# Designing a minibinder against RecO

The surface this binder covers is mostly helical, with loops and a little strand at its margins. It offers a nonpolar patch of proline, leucine, alanine and phenylalanine, bordered by charged side chains and exposed backbone. It belongs to the DNA repair protein RecO from a Myxococcales bacterium.

Target sequence: MDASFRGLLLKRVAYGDADLILTILSAENGLVSCFARAARRQKRAWSGLLSPGNSLEMDLSSRRRTGLPTVRQLRLIKDRSGALASPASLARAAYYLDLALRVNVEGAEAPEFLDRLEFALDRIEEPGMSRFMEWASIDQLGVLPPTDWCEECGGELGEGGAIQRVVGGGLSCLGCGRQGMKISQETLAGLRALAEGEIVTDVESERALARFLGHLLLNQLGVLESRRQAARFAAL

The starting binder has 81 residues and approaches this surface with three helices.

Starting sequence: DFERYLEHFEELRDGDPSPSSIRFVVEYLAREIGRAYDDDEEAERFFESVLDNRFLALSDEQTRELLELFRRELRRFRRRR

Computed backbone of the complex, before any changes:
């Protein structure tokens, strides 16, 4: 008898006439896909459970078969559906869940990323949270550039700032950088603050981080419509 | 206002909402989404993403009716400003 596990619902997709396929982020196994049988027909039995962003405890039919397991039992650990109901919160949450889907894989542990995702979802209206999630996503991919030295020459990145390279989005000193976006010392400090678990709320710093992290995301994941949608509400 | 929206939103999420709850939610969303988007096609795509069973428990028939109502309310919002 397999033990139940905890996860966060990232996505649900209609399957057939009455079923849903759920995608869950679990700490131990990364992305997990499963069937919620008859969930679209038996809405009252699933009421309040299957909102993306909710934390759930789950018991599945099997972990070693071909095909997808089926949900046997499901318990709500945390309901975020109300807190995420405003259009702005819906858009930001959709963005964070999209990032989670893109930077995790089946079978790869993600305990730290899951904790960071829950932290951000619980603070969906707080300024700076998108930059934190973007940083966390790039960290989960394992492609955070060093912020202390030039990736071309190894020299220290000093008071004059750095150049964000067009290819790859990493940092070069002003002596090596030929083309790319100039990155201020304040932006470098913001990146280091994020690495220490701090949230950056200064408007100018937040905007500079959005450009830097956006370039890294573009290089790694391509264009993210969810990011564009979330940004529409952040401006107002 | 948002607090009334939230009460009606939870009705839509949980089952068979009343026609007045449906109208209230869609009117609220049309204003907020219409304020954020100048392009009606972009506004509609965002509304569709909200409906994509992610946060609301709606039948297919209810979903079609909500899309049509949203289009009408968005046009009404545009005419008023």
């Amino acid at each position: 008898m397999d033990a139940s596990f905890r996860g966060l619902l990232l996505k649900r997709v209609a399957y057939g006439d009455a079923d849903l396929i759920l995608t869950i982020l679990s700490a131990e196994n990364g992305l997990v896909s499963c069937f919620a049988r008859a969930a679209r027909r038996q809405k009252r039995a699933w009421s309040g459970l299957l909102s993306p962003g909710n934390s759930l405890e789950m018991d599945l039919s099997s972990r070693r078969r071909t095909g997808l397991p089926t949900v046997r039992q499901l318990r709500l650990i945390k309901d975020r559906s109300g807190a995420l109901a405003s259009p702005a919160s819906l858009a930001r949450a959709a963005y964070y869940l999209d990032l989670a889907l893109r930077v995790n894989v089946e079978g790869a542990e993600a305990p730290e990323f899951l904790d960071r995702l829950e932290f951000a979802l619980d603070r969906i209206e707080e300024p700076g949270m998108s930059r934190f999630m973007e940083w966390a996503s790039i960290d989960q991919l394992g492609v955070l550039p060093p912020t202390d030295w030039c990736e071309e020459c190894g020299g220290e990145l000093g008071e004059g700032g750095a150049i964000q390279r067009v290819v790859g989005g990493g940092l070069s000193c002003l002596g090596c950088g030929r083309q790319g976006m100039k990155i201020s010392q304040e932006t470098l400090a913001g990146l280091r603050a994020l690495a220490e678990g701090e949230i950056v709320t200064d408007v100018e710093s937040e905007r500079a981080l959005a450009r830097f992290l956006g370039h890294l995301l573009l290089n790694q994941l391509g264009v993210l419509e969810s990011r564009r949608q979330a940004a529409r509400f952040a401006a107002l | 206002d948002f607090e009334r929206y939230l009460e009606h939103f939870e009705e839509l999420r949980d089952g068979d909402p009343s026609p007045s709850s449906i109208r209230f939610v869609v009117e609220y969303l049309a204003r907020e989404i219409g304020r954020a988007y100048d392009d009606d096609e972009e506004a509609e795509r965002f509304f569709e993403s909200v409906l994509d069973n992610r946060f609301l428990a709606l039948s297919d028939e209810q979903t079609r009716e909500l899309l049509e109502l949203f289009r009408r309310e968005l046009r009404r919002f545009r005419r008023r400003r």

Every structure and every verdict on binding here comes from computation, not from experiment. Each candidate makes one substitution in the incumbent, the best design so far, and is compared with it.

## Helix 3 and the loop that follows

The first candidate is N53L, in the binder's helix 3, where the asparagine hydrogen-bonds through its backbone to target R12. The ranking is essentially unchanged, and N53 stays. Leucine keeps the bond, as expected for one made by the main chain, and adds contact with target P52 and L90. That extra nonpolar contact brings no evident benefit.

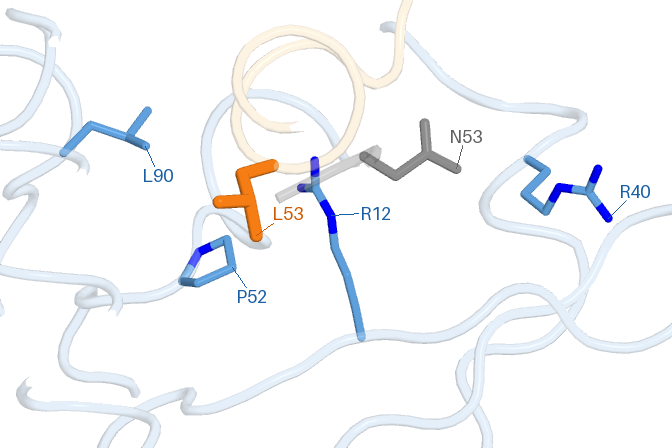
N53L near target R12, R40, P52 and L90, with the old side chain in gray, the new one in orange and target residues in blue. These views use one predicted model apiece and draw its polar contacts as dashes; the discussion ignores those that don't recur across predictions.

F46L alters a helix 3 phenylalanine that lies against target P87, A91, Q229 and F233. This candidate ranks worse. Of those partners, leucine keeps only F233. It is still hydrophobic, but probably lacks the breadth to span the patch as the ring does.

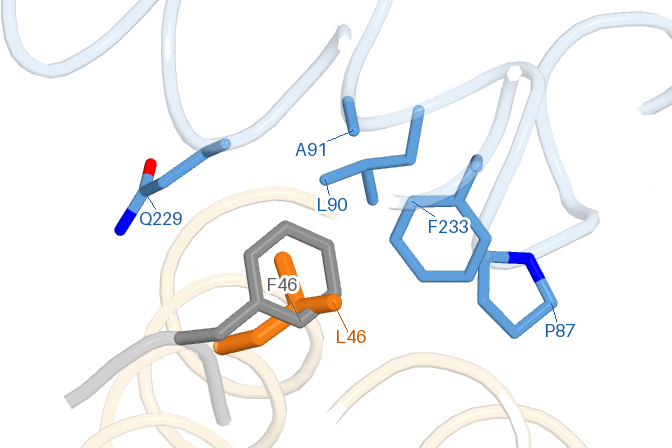
F46L with target P87, L90, A91, Q229 and F233.

In the loop after helix 3, L58Y replaces a leucine that has no consistent partner on the target. The calculation shows no real preference, so leucine is kept. The tyrosine only grazes target K43, suggesting that a larger side chain finds little to hold here.

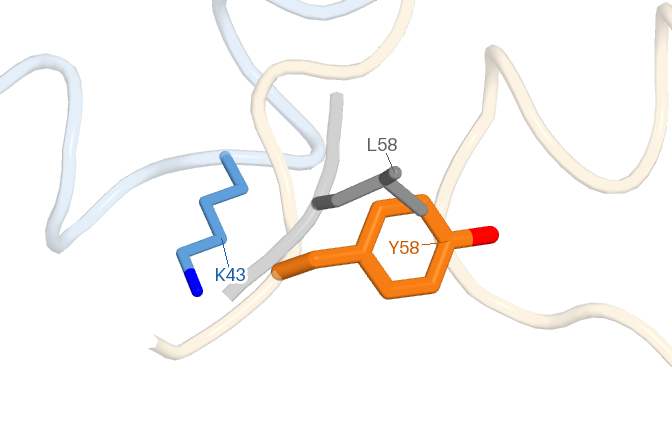
L58Y beside target K43.

F46H exchanges the phenyl ring that meets target P87, A91, Q229 and F233 for an imidazole. The substitution is disfavored by the calculation. Histidine retains Q229 and F233 but gives up P87 and A91, while binder Y37 loses touch with target F233. A flat ring alone seems insufficient: this one is smaller and more polar, a poorer match for a nonpolar surface.

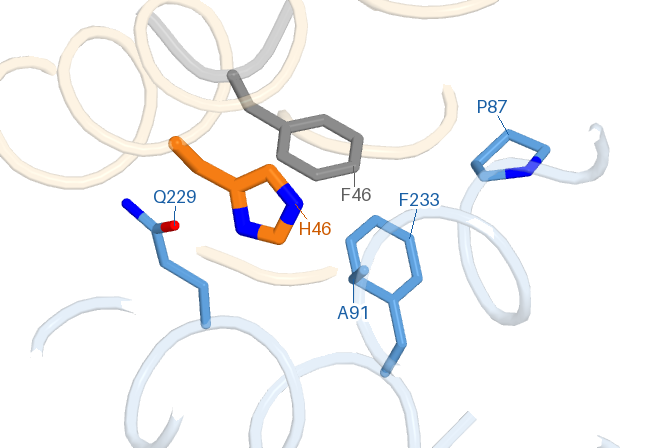
F46H among target P87, A91, Q229 and F233.

## The start of helix 1

F2K changes a phenylalanine near the binder's amino terminus that rests on target S86. It is predicted to boost binding, and this candidate becomes the incumbent. Lysine forms a salt bridge with target E125, plausibly a better use of the position than setting a greasy ring against serine.

The binder also shifts on the target. Its I33 reaches target P87 and its F46 reaches L90, while several contacts disappear, including the bridge from binder E42 to target R228. The gain may therefore reflect the new placement as well as the new charge pair.

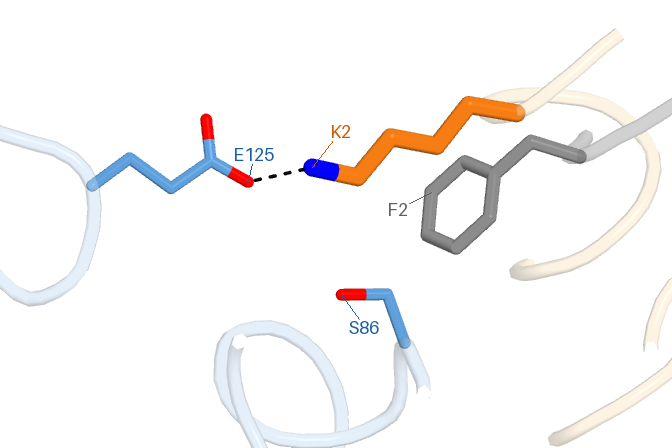
F2K with target S86 and E125.

## The nonpolar patch and the loop at its margin

L29M, in helix 2, replaces a leucine in contact with target P87. The candidate ranks about level with the incumbent and is not carried forward. Methionine meets the same proline, and binder Y28 regains contact with it. In this setting the two similarly sized hydrophobic residues appear interchangeable.

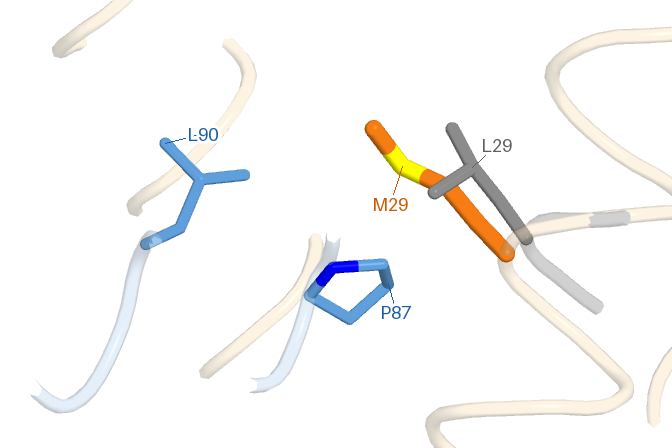
L29M near target P87 and L90.

A57H enlarges a binder loop residue that only brushes target K43 and S47. Predicted binding holds steady, and alanine remains. Histidine settles against K43, and binder F55 and L56 pick up target R12, but binder R13 loses a salt bridge to target D79. These gains and losses may cancel.

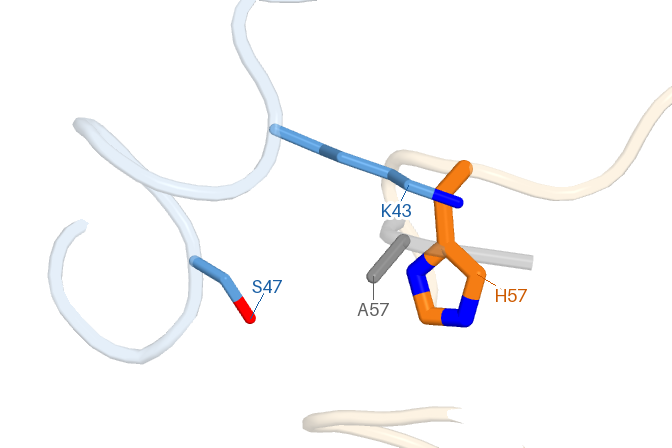
A57H with target K43 and S47.

F46A removes the ring that, in this incumbent, touches target P87, L90, A91 and F233. The result ranks worse. Alanine makes no lasting contact with the target, and nothing elsewhere compensates. As with leucine and histidine, the likely cost is poorer coverage of the nonpolar patch.

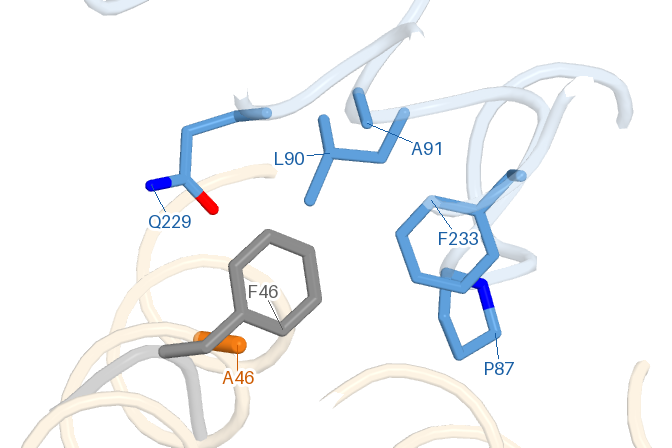
F46A with target P87, L90, A91, Q229 and F233.

## Helix 2 and the loop leading to helix 3

Y37F takes the hydroxyl off a loop tyrosine that lies against target R232 and F233. The calculation favors it, making this the new incumbent. Phenylalanine keeps both partners and adds target Q229. Nearby, binder E42 recovers its salt bridge to target R228, and binder R45 forms one with target E225. The hydroxyl had no evident hydrogen-bond partner on the target, so removing it may let the ring sit more snugly without the cost of burying a polar group.

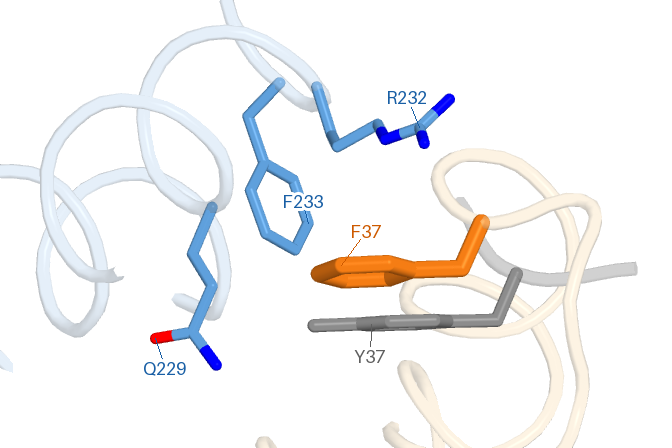
Y37F beside target Q229, R232 and F233.

L29M now appears in a binder carrying both K2 and F37, with the leucine still touching target P87. Here it ranks better and joins the incumbent. Yet methionine only skims target P87 and L90, and the bridge from binder E42 to target R228 is lost, so the contacts do not explain the gain. A substitution that is neutral in one background can be favored in a closely related one.

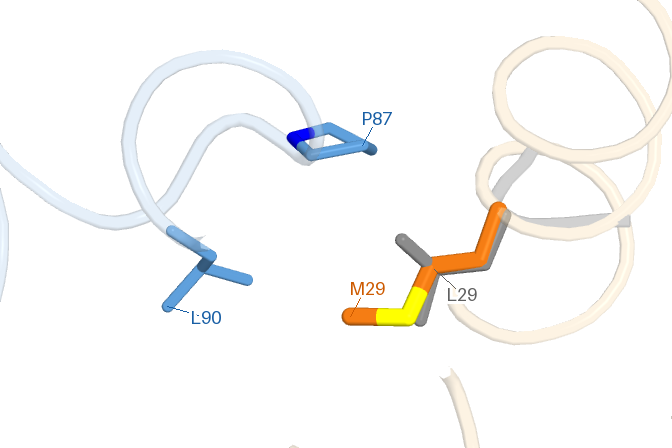
L29M in the F37 background, with target P87 and L90.

## Hydrogen bonds and charges around the patch

Y5I replaces a helix 1 tyrosine that hydrogen-bonds to the backbone of target A85 and leans on A85 and P87. It is predicted to diminish binding sharply. Isoleucine holds no steady contact, and small packing gains by binder L6, M29 and I33 do not make up for it. Tyrosine probably suits this site because it combines a broad ring with a hydroxyl that reaches the target backbone. This substitution removes both, so their shares cannot be separated.

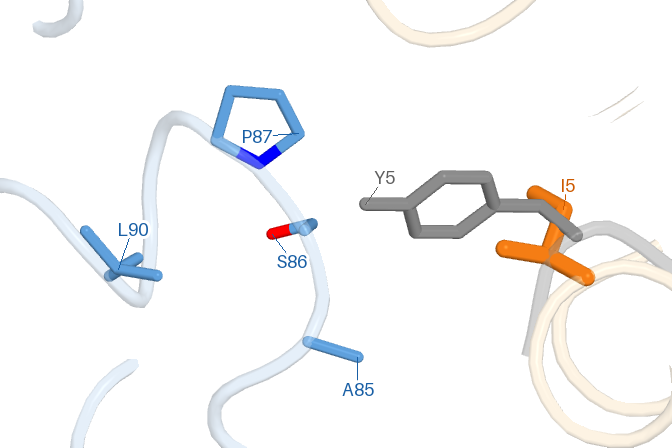
Y5I near target A85, S86, P87 and L90.

E42Q neutralizes a helix 3 glutamate that forms a salt bridge with target R232. This candidate ranks far worse. Glutamine makes only glancing contact with the arginine, and binder L6 loses target A85. Since the two side chains are nearly the same shape, the negative charge is the likely requirement beside target R228 and R232.

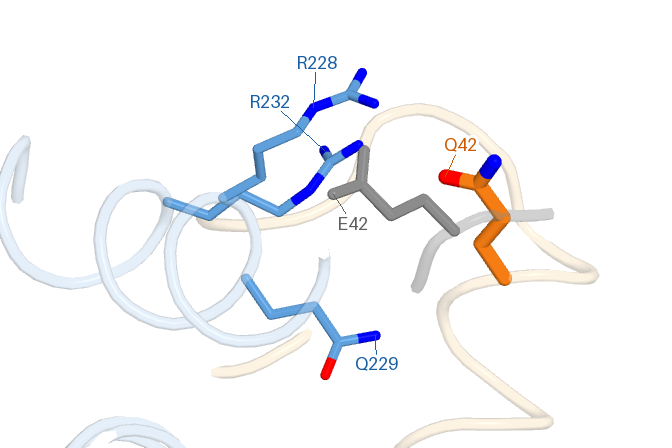
E42Q with target R228, Q229 and R232.

R54E reverses the charge of a helix 3 arginine that hydrogen-bonds to the backbone of target P52 and lies along P52 and L90. The calculation strongly disfavors the change. Glutamate sits loosely near target R12, S51, S81 and A85, and binder F37 and F46 both lose target Q229. Arginine can donate a hydrogen bond to a backbone carbonyl while its long stem covers nonpolar surface. The shorter carboxylate side chain cannot donate that bond, which probably accounts for part of the loss.

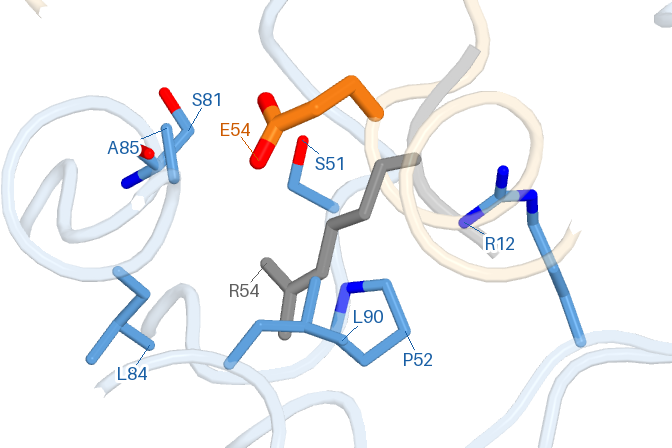
R54E among target R12, S51, P52, S81, L84, A85 and L90.

## Side chains facing target F233

F46I puts a branched aliphatic residue in place of the ring, which now contacts target A91, Q229 and F233. Predicted binding drops steeply. Isoleucine scarcely reaches Q229 and F233, the bridge from binder E42 to target R232 breaks, and binder R54 loses its hydrogen bond to target P52. Together with leucine, histidine and alanine, this suggests that the site needs the size and nonpolar face of phenylalanine, which may also help seat the rest of helix 3.

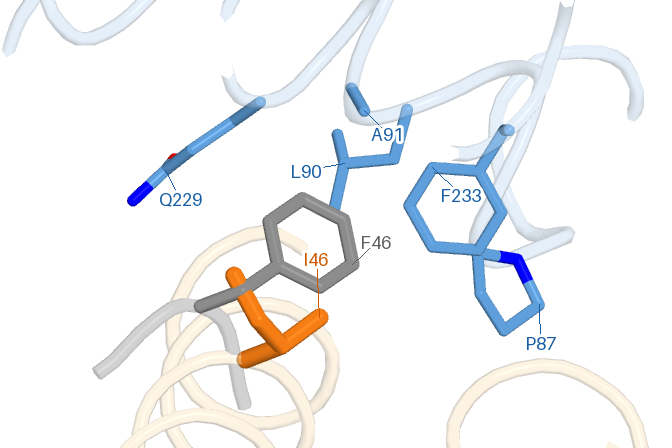
F46I with target P87, L90, A91, Q229 and F233.

A36W enlarges a helix 2 alanine that sits against target R232 and F233. It ranks much worse than the incumbent. Tryptophan does find partners, touching target F233 and L236 and hydrogen-bonding through its backbone to R232. However, binder Y5 loses target P87, binder L6 loses A85, and binder F37 loses Q229. The bulky ring may nudge the binder out of its seat, trading established contacts for local ones.

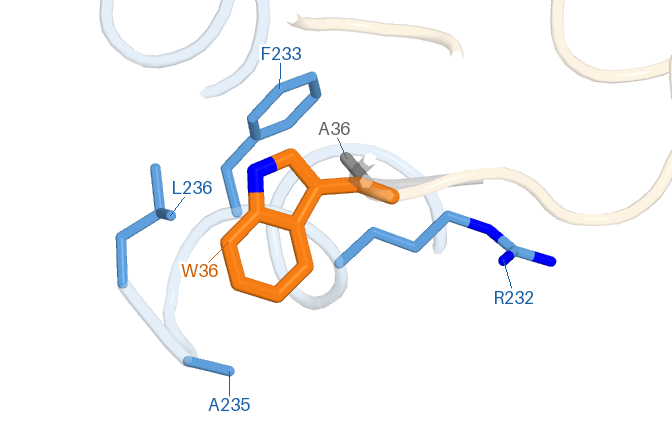
A36W with target R232, F233, A235 and L236.

## The assembled interface

The best design overall carries F2K, Y37F and L29M. It ranks far better than the starting binder, and its interface is predicted with confidence.

Final sequence: DKERYLEHFEELRDGDPSPSSIRFVVEYMAREIGRAFDDDEEAERFFESVLDNRFLALSDEQTRELLELFRRELRRFRRRR

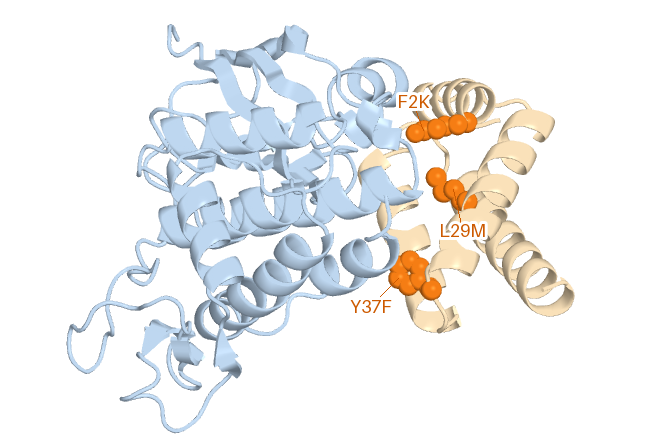
The final complex, with the target in pale blue, the binder in pale orange and side chains that differ from the start as orange spheres.

## What this RecO surface asks of a binder

The predictions favor aromatic coverage of the nonpolar patch. Binder position 46 is best served by phenylalanine, against target A91, Q229 and F233, and position 37 prefers phenylalanine to tyrosine. Beside them, position 36 does far better with a small alanine than with tryptophan. Methionine at binder position 29 is favored only once F37 is present, for no clear structural reason.

Around the patch, the calculation favors specific polar partners. Binder Y5 and R54 hydrogen-bond to the target backbone at A85 and P52, respectively, while also packing against it. Binder E42 supplies a negative charge for target R232, and binder K2 a positive one for target E125.

The changes to avoid, by these predictions, are smaller or more polar residues at binder position 46, bulk at 36, loss of the tyrosine at 5, neutralization at 42 and charge reversal at 54. The substitutions tried at binder positions 53, 57 and 58 make little difference, so added contact alone is a poor guide to predicted binding on this surface.